Client: The target is deoxycytidylate deaminase: MASVGACIVNKFKRIVGLGYNGFPDNIPDNDDKLPWGKSSEKDADGNVQNKHLYVCHAEMNAIVNKLSVDITGCTMYTTLFPCNECAKLICQSRLGKVVYLKRKDEDDEGKNKAAENMFKMGGIQMV

The starting nanobody, numbered sequentially along its chain, is: QVQLQESGGGLVQAGGSLRLSCTVSGRTDNIYNMGWFRQAAGKGREFVAAMIWIVGFTYHTDSVKGRFTISKDSAKNTMYLQMNSLKPEDTAVYYCAHSNLIIEEDSVELYDNWGQGTQVTVSS

Modelled complex:
Amino acid sequence: MASVGACIVNKFKRIVGLGYNGFPDNIPDNDDKLPWGKSSEKDADGNVQNKHLYVCHAEMNAIVNKLSVDITGCTMYTTLFPCNECAKLICQSRLGKVVYLKRKDEDDEGKNKAAENMFKMGGIQMV
Amino acid sequence: QVQLQESGGGLVQAGGSLRLSCTVSGRTDNIYNMGWFRQAAGKGREFVAAMIWIVGFTYHTDSVKGRFTISKDSAKNTMYLQMNSLKPEDTAVYYCAHSNLIIEEDSVELYDNWGQGTQVTVSS
């Protein structure tokens, strides 16, 4: 399984943040009733069973779970190019560089392009 | 205290494939880099591929991109190098290496634990 993971590394080459894709920590896990599928239909309670509504991305988790007070200028290594929402967090965290392994073949609703534009305008190096 | 053991080398015809393995012992966490380097006769060690172990982030030197794939099996504490479309110029002793630093760099100096090496010979 190719997991989606991200880490934040400081100028001394030490990890100061680490995250993987996953549901928020406070969501109960009894017998895997978690919505890992992708459905746009509402159930009887008005819920949409779509994993994208619930999953915290690796980049977000790395930033939220940072081990350092200040991650300004640090490098993020991530297995997948960040979506637009994670790009906002990366910009607001003032990271200096994002190194990614893969890009999706298709740009879902222009989200990757928006992330790219935010990094360029914010002076965040993409490699 | 980190110990690295390579295996999987051998003689192969050009165009063929080999998979190298490197088993890691002596670590109790997953916060390190692992790399593959190679040394042809009369030359220095050169970078082939590496991995940030805990997240599985990988990178390769340009000359092997598309032909070599680095991977791992965390349950076995084993790193792999799948080598496809082998060429005579891939002939070398292949070493696995370990660093406590989290790096994307290809510098031999940043790796301080090494295996004994395994010979790969690609005949034309």
């Amino acid at each position: 399984m190719a997991s989606v993971g991200a880490c934040i590394v400081n100028k001394f080459k030490r990890i100061v943040g680490l995250g993987y894709n996953g549901f928020p920590d406070n969501i109960p896990d009894n017998d895997d009733k978690l919505p890992w599928g992708k459905s746009s239909e509402k159930d009887a309670d008005g819920n949409v069973q779509n994993k994208h509504l619930y999953v915290c991305h690796a980049e977000m988790n790395a930033i939220v779970n940072k081990l350092s007070v200040d991650i300004t200028g640090c490098t993020m290594y991530t297995t997948l190019f960040p979506c637009n929402e994670c790009a906002k967090l990366i910009c607001q965290s003032r990271l200096g560089k994002v190194v990614y392994l893969k890009r999706k073949d298709e740009d879902d609703e222009g989200k990757n392009k928006a992330a790219e534009n935010m990094f360029k305008m914010g002076g965040i190096q993409m490699v | 205290q980190v110990q690295l053991q390579e295996s999987g080398g051998g003689l192969v015809q050009a165009g063929g494939s080999l998979r190298l393995s490197c088993t890691v012992s002596g670590r109790t966490d997953n916060i390190y880099n692992m790399g593959w380097f190679r040394q042809a006769a009369g030359k220095g060690r050169e970078f082939v591929a590496a991995m940030i172990w805990i997240v599985g982030f990988t990178y390769h030197t340009d000359s092997v991109k598309g032909r070599f794939t680095i991977s791992k099996d965390s349950a076995k504490n084993t790193m792999y190098l799948q080598m496809n479309s082998l060429k005579p110029e891939d002939t070398a002793v292949y070493y696995c290496a370990h660093s406590n630093l989290i790096i994307e760099e290809d510098s031999v100096e940043l790796y301080d634990n090494w295996g004994q090496g395994t010979q790969v010979t690609v005949s034309s």

Consultant: Every structure and effect on binding here is a computational call, not a measurement.

Client: For the first step, rate N100R+L101F: helps, hurts, or neutral?

Consultant: Hurts, by prediction. In the parent, our best design so far, CDR3's Asn100 grazes the target's Arg14, and the binder's Leu101 rests against target Lys13. The variant cannot be placed reliably. An arginine beside two positive residues may be repelled, or the phenylalanine may fit poorly.

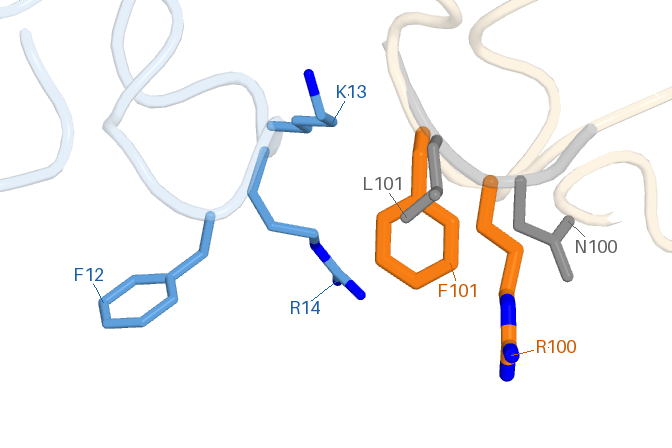
N100R+L101F near target Phe12, Lys13 and Arg14, with old side chains gray, new ones orange and target residues blue. Dashes in these pictures mark polar contacts in a single prediction; only those that persist from model to model count as bonds in the text.

Client: How does V55F change affinity for the target?

Consultant: It is predicted to lower it. Val55 in CDR2 lies against the target strand running through Gly5, Ala6 and Cys7. With phenylalanine, no dependable complex emerges. Those small target residues let a side chain come close to the backbone, but a rigid ring probably needs too much room.

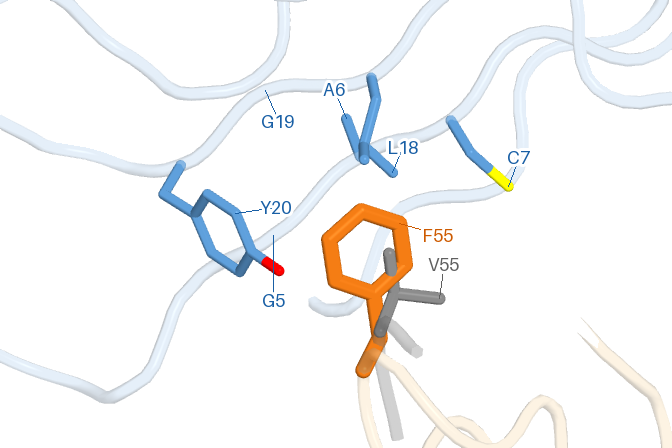
V55F beside target Gly5, Ala6, Cys7, Leu18 and Tyr20.

Client: If the binder carried V55S+N100D, would its binding get stronger?

Consultant: No, it is expected to weaken, and the docking becomes uncertain. Serine offers that same strand a small polar group in place of valine's hydrocarbon. Aspartate might seem a natural partner for target Arg14, but any benefit is not enough to carry the pair.

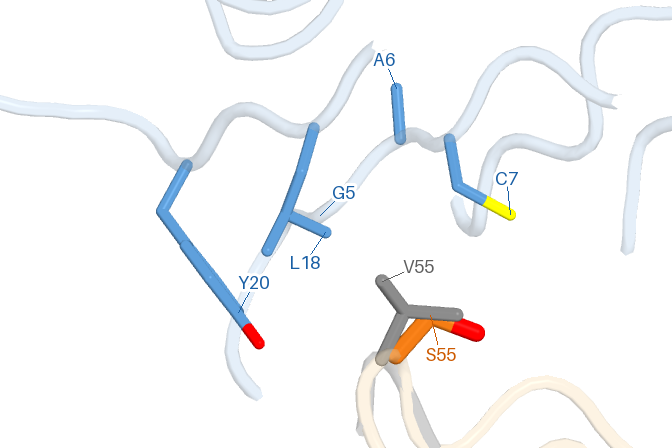
V55S, laid onto the parent's pose, near target Gly5, Ala6, Cys7, Leu18 and Tyr20.

Client: True or false: with I102R+I103V, the binder no longer binds as well as the parent.

Consultant: True, it is predicted to bind less well. The binder's Ile102 touches target Val9 and Ile15 and makes a backbone-to-backbone hydrogen bond with Lys13, which its neighbor Ile103 also contacts. The variant has no trustworthy placement. Putting a charge on that nonpolar patch is a plausible cause, though shortening residue 103 could contribute.

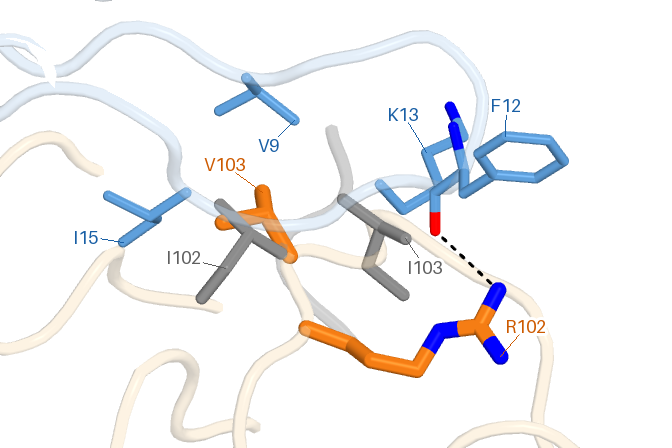
I102R+I103V beside target Val9, Phe12, Lys13 and Ile15.

Client: Rate I54V+V55A: helps, hurts, or neutral?

Consultant: The prediction is that it hurts. CDR2's Ile54 leans on target Leu18 and hydrogen-bonds through its backbone to Tyr20. Trimming both it and Val55 leaves the binding mode unresolved, perhaps because the loop no longer fills the space over those strands.

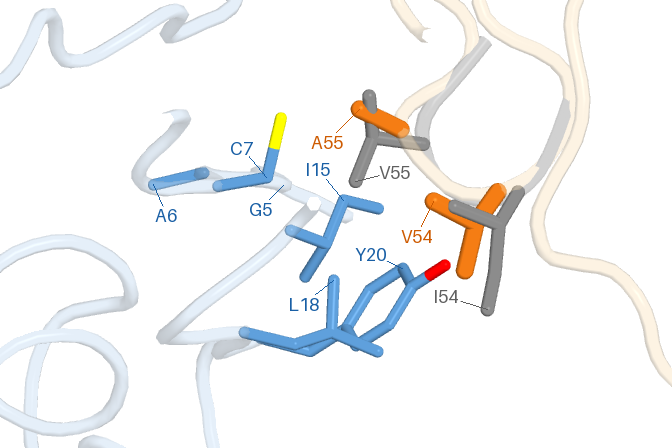
I54V+V55A near target Gly5, Ala6, Cys7, Ile15, Leu18 and Tyr20.

Client: How does I52L change affinity?

Consultant: It probably lowers it, as modelled. Ile52 in CDR2 meets the target's Tyr77, whereas the leucine version has no clear position on the target. The two residues are the same size and both hydrophobic, so the location of the branch may matter, for either the contact or the loop's shape.

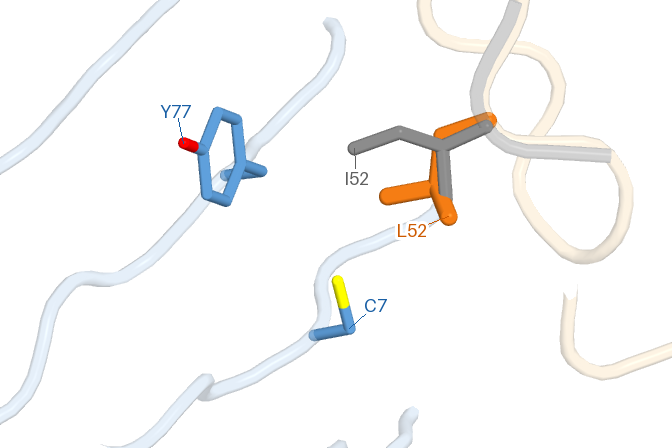
I52L beside target Cys7 and Tyr77.

Client: With I31V+L101F, would binding get stronger?

Consultant: No, it is predicted to weaken. CDR1's Ile31 touches target Ile15, and valine shortens its reach, while phenylalanine again replaces the leucine next to target Lys13. The complex is left in doubt. Both variants carrying Phe101 have lost out, which casts suspicion on it, but neither isolates it.

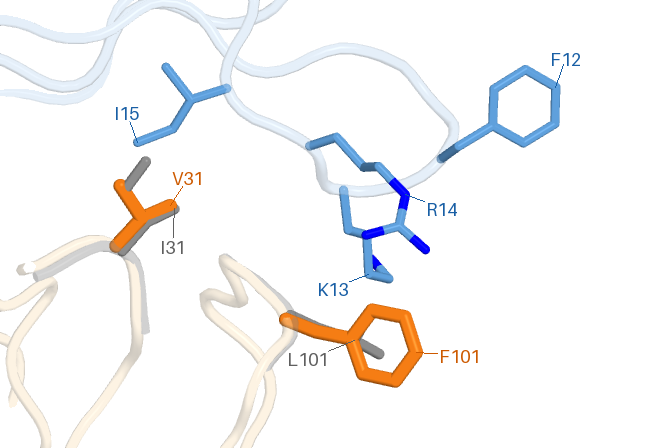
I31V+L101F near target Phe12, Lys13, Arg14 and Ile15.

Client: True or false: with F57T, the binder no longer binds as well as the parent.

Consultant: True, according to the prediction. CDR2's Phe57 spreads across the target's Tyr77, Thr78, Val99, Tyr100 and Leu101. Threonine is probably too small and polar to cover that largely hydrophobic surface, and no convincing arrangement remains.

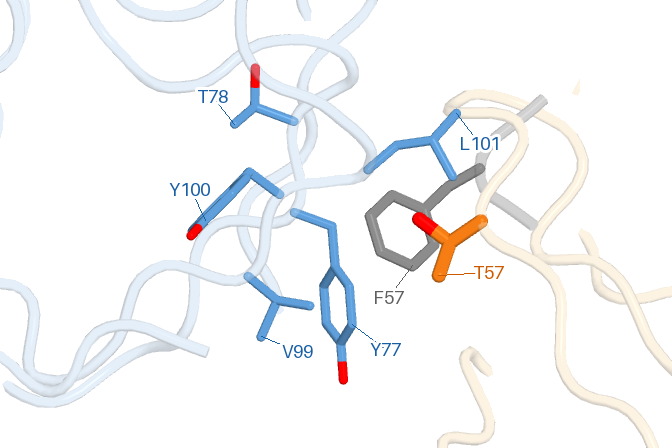
F57T among target Tyr77, Thr78, Val99, Tyr100 and Leu101.

Client: Rate N100P+I103L: helps, hurts, or neutral?

Consultant: Helps, by prediction, so this becomes the parent. The binder's Pro100 brushes target Arg14 as asparagine did, and Leu103 takes over isoleucine's contact with Lys13. The contacts don't explain the gain. Proline may steady CDR3, but either edit could be responsible.

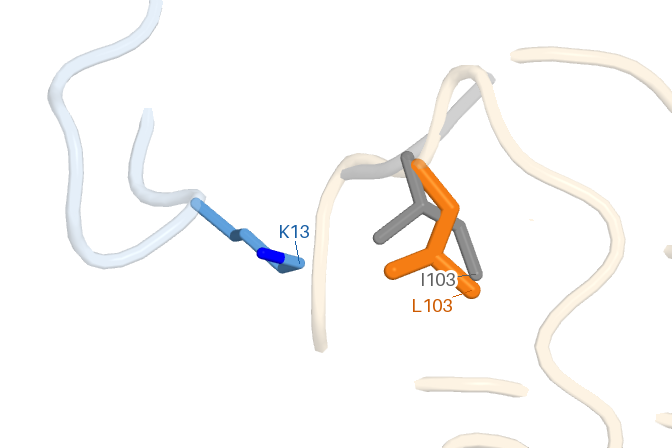
I103L beside target Lys13.

Client: How does V55I change affinity?

Consultant: It is predicted to raise it, and the edit carries forward. In this parent, Val55 touches target Gly5, Ala6, Cys7 and Tyr20. Isoleucine keeps them all and reaches Tyr77 too, while the binder's Glu105 regains a salt bridge to Lys13 that the starting design had. One extra carbon seems to fill the site where a ring may have overfilled it.

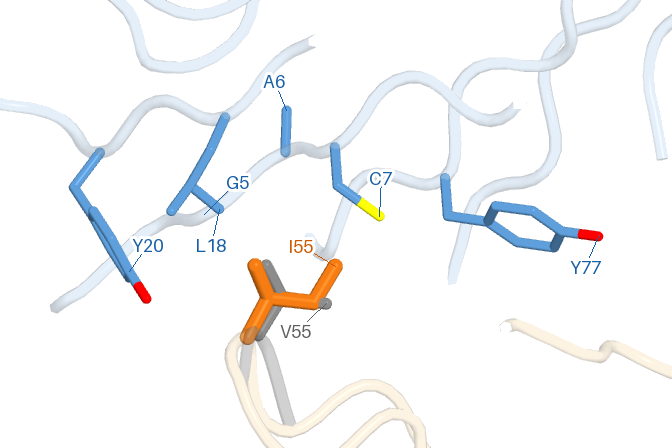
V55I among target Gly5, Ala6, Cys7, Leu18, Tyr20 and Tyr77.

Client: If the binder carried I55V+L110P, would binding get stronger?

Consultant: No, it is expected to be much weaker, with no credible docking. The pair undoes the gain at position 55 and replaces CDR3's Leu110, which lies against target Lys13. The previous parent had a defined placement with Val55, so proline is the likelier reason for losing it, perhaps by removing that contact or bending the loop.

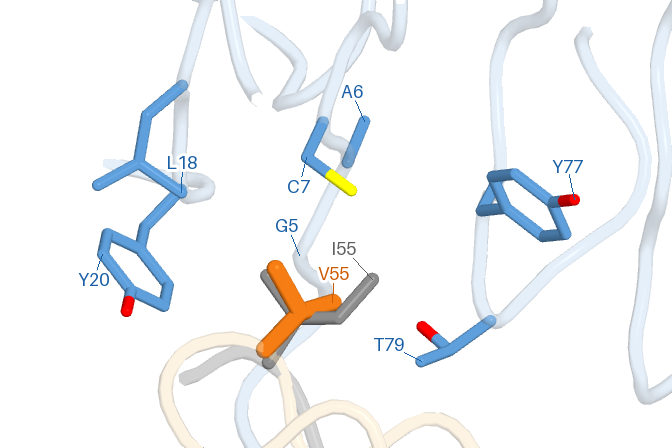
I55V near target Gly5, Ala6, Cys7, Leu18, Tyr20, Tyr77 and Thr79.

Client: True or false: with I52Y+G56T, the binder no longer binds as well as the parent.

Consultant: True, it is predicted to bind far less well. In the parent's CDR2, Ile52 contacts target Tyr77 and Gly56 skims target Leu101. The variant's orientation is unclear. Tyrosine may crowd a position where even leucine fared badly, although threonine's share is unknown.

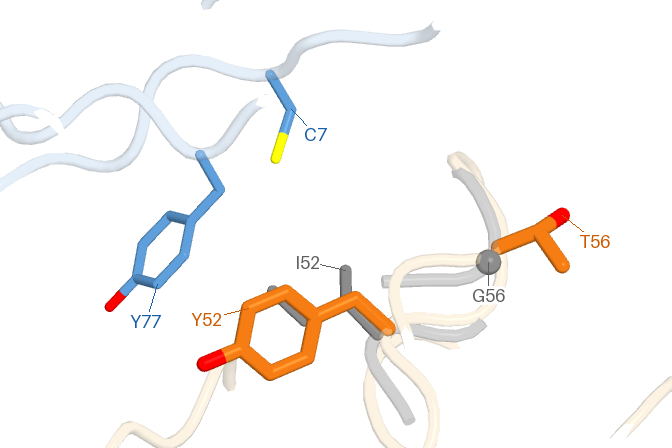
I52Y+G56T near target Cys7 and Tyr77.

Client: Rate G56I+E104Y: helps, hurts, or neutral?

Consultant: It helps in the prediction, and both edits join the parent. CDR3's Glu104 touches only target Tyr77, whereas Tyr104 also covers Val99 and Val127. Ile56 makes just glancing contact with target Thr79 and Leu101. The design improves despite losing the salt bridge from Glu105 to Lys13. An aromatic ring plausibly suits those exposed valines, but the two edits' contributions aren't separated.

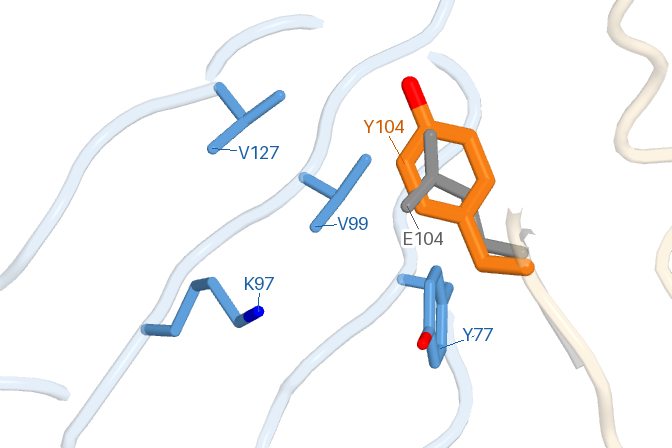
E104Y beside target Tyr77, Lys97, Val99 and Val127.

Client: How does I54Y+Y104M change affinity?

Consultant: It is predicted to lower it sharply. The binder's Tyr54 keeps the Leu18 contact and the backbone hydrogen bond to Tyr20, but Met104 retains only Tyr77, giving up both target valines. Elsewhere, the binder's Ile31, Ile55 and Leu110 lose touch with target Ile15, Tyr20 and Lys13, respectively, while its Ile52 picks up Cys7. That suggests a shift across the interface, which either edit could cause.

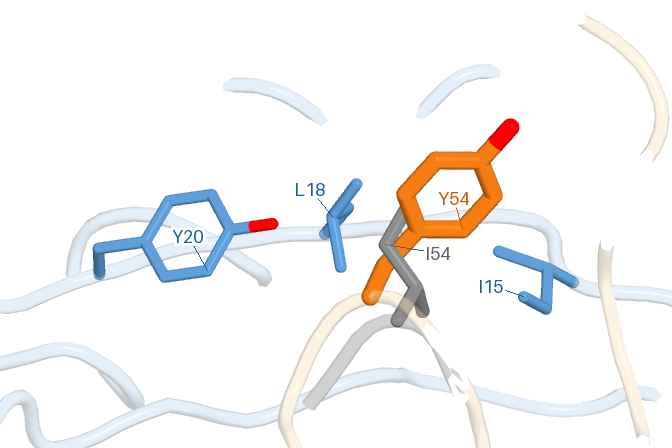
I54Y near target Ile15, Leu18 and Tyr20.

Client: With I56L+F57Y, would binding get stronger?

Consultant: No, it is modelled as far weaker, and the placement becomes unreliable. The binder's Ile56 makes only light contact, while Phe57 is closely surrounded by target Tyr77, Thr78, Val99, Tyr100 and Leu101. Tyrosine's hydroxyl may lack room or a partner there, though leucine could also reshape the loop.

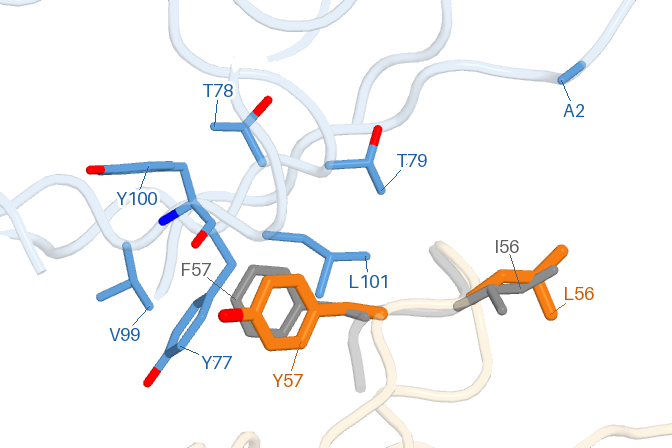
I56L+F57Y near target Tyr77, Thr78, Thr79, Val99, Tyr100 and Leu101.

Client: Which design is best overall?

Consultant: The one carrying V55I+G56I+N100P+I103L+E104Y, with a confidently modelled interface and far better predicted binding than the start: QVQLQESGGGLVQAGGSLRLSCTVSGRTDNIYNMGWFRQAAGKGREFVAAMIWIIIFTYHTDSVKGRFTISKDSAKNTMYLQMNSLKPEDTAVYYCAHSPLILYEDSVELYDNWGQGTQVTVSS

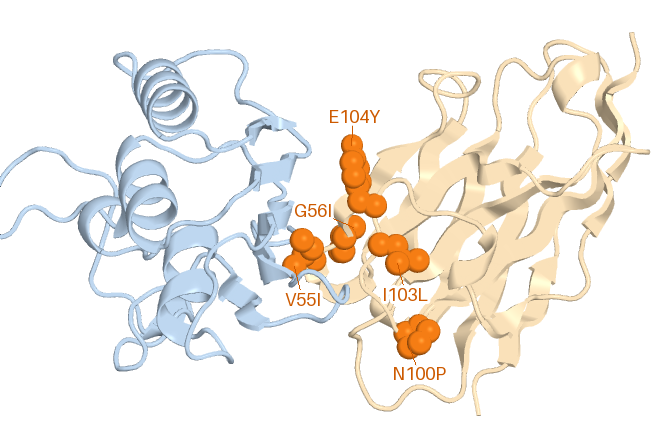
The whole final complex, with the target pale blue, the binder pale orange and side chains that differ from the start as orange spheres.

Client: What does this target want from a binder?

Consultant: The predictions favor closely fitted hydrophobic side chains over its strands. In CDR2, that means Ile52 against target Tyr77, Ile54 against Leu18 with a backbone bond to Tyr20, Ile55 over Gly5 through Cys7, and Phe57 across the patch around Val99. CDR1's Ile31 covers target Ile15.

In CDR3, they favor Ile102 against target Val9 and Tyr77, bonded through its backbone to Lys13, and an aromatic Tyr104 over Tyr77, Val99 and Val127. The binder's leucines at 101, 103 and 110 surround Lys13, and Asp106 supplies a salt bridge to it. Pro100 and Ile56 belong to successful pairs but hardly touch the target.

The clearest things to avoid are a ring at binder position 55, leucine at 52, a small polar residue at 57 and proline at 110. Shrinking 54 and 55, adding a ring at 52, 54 or 101, putting a charge at 102 or a hydroxyl on the ring at 57, and removing the ring at 104 also look unfavorable, though that evidence comes only from paired edits.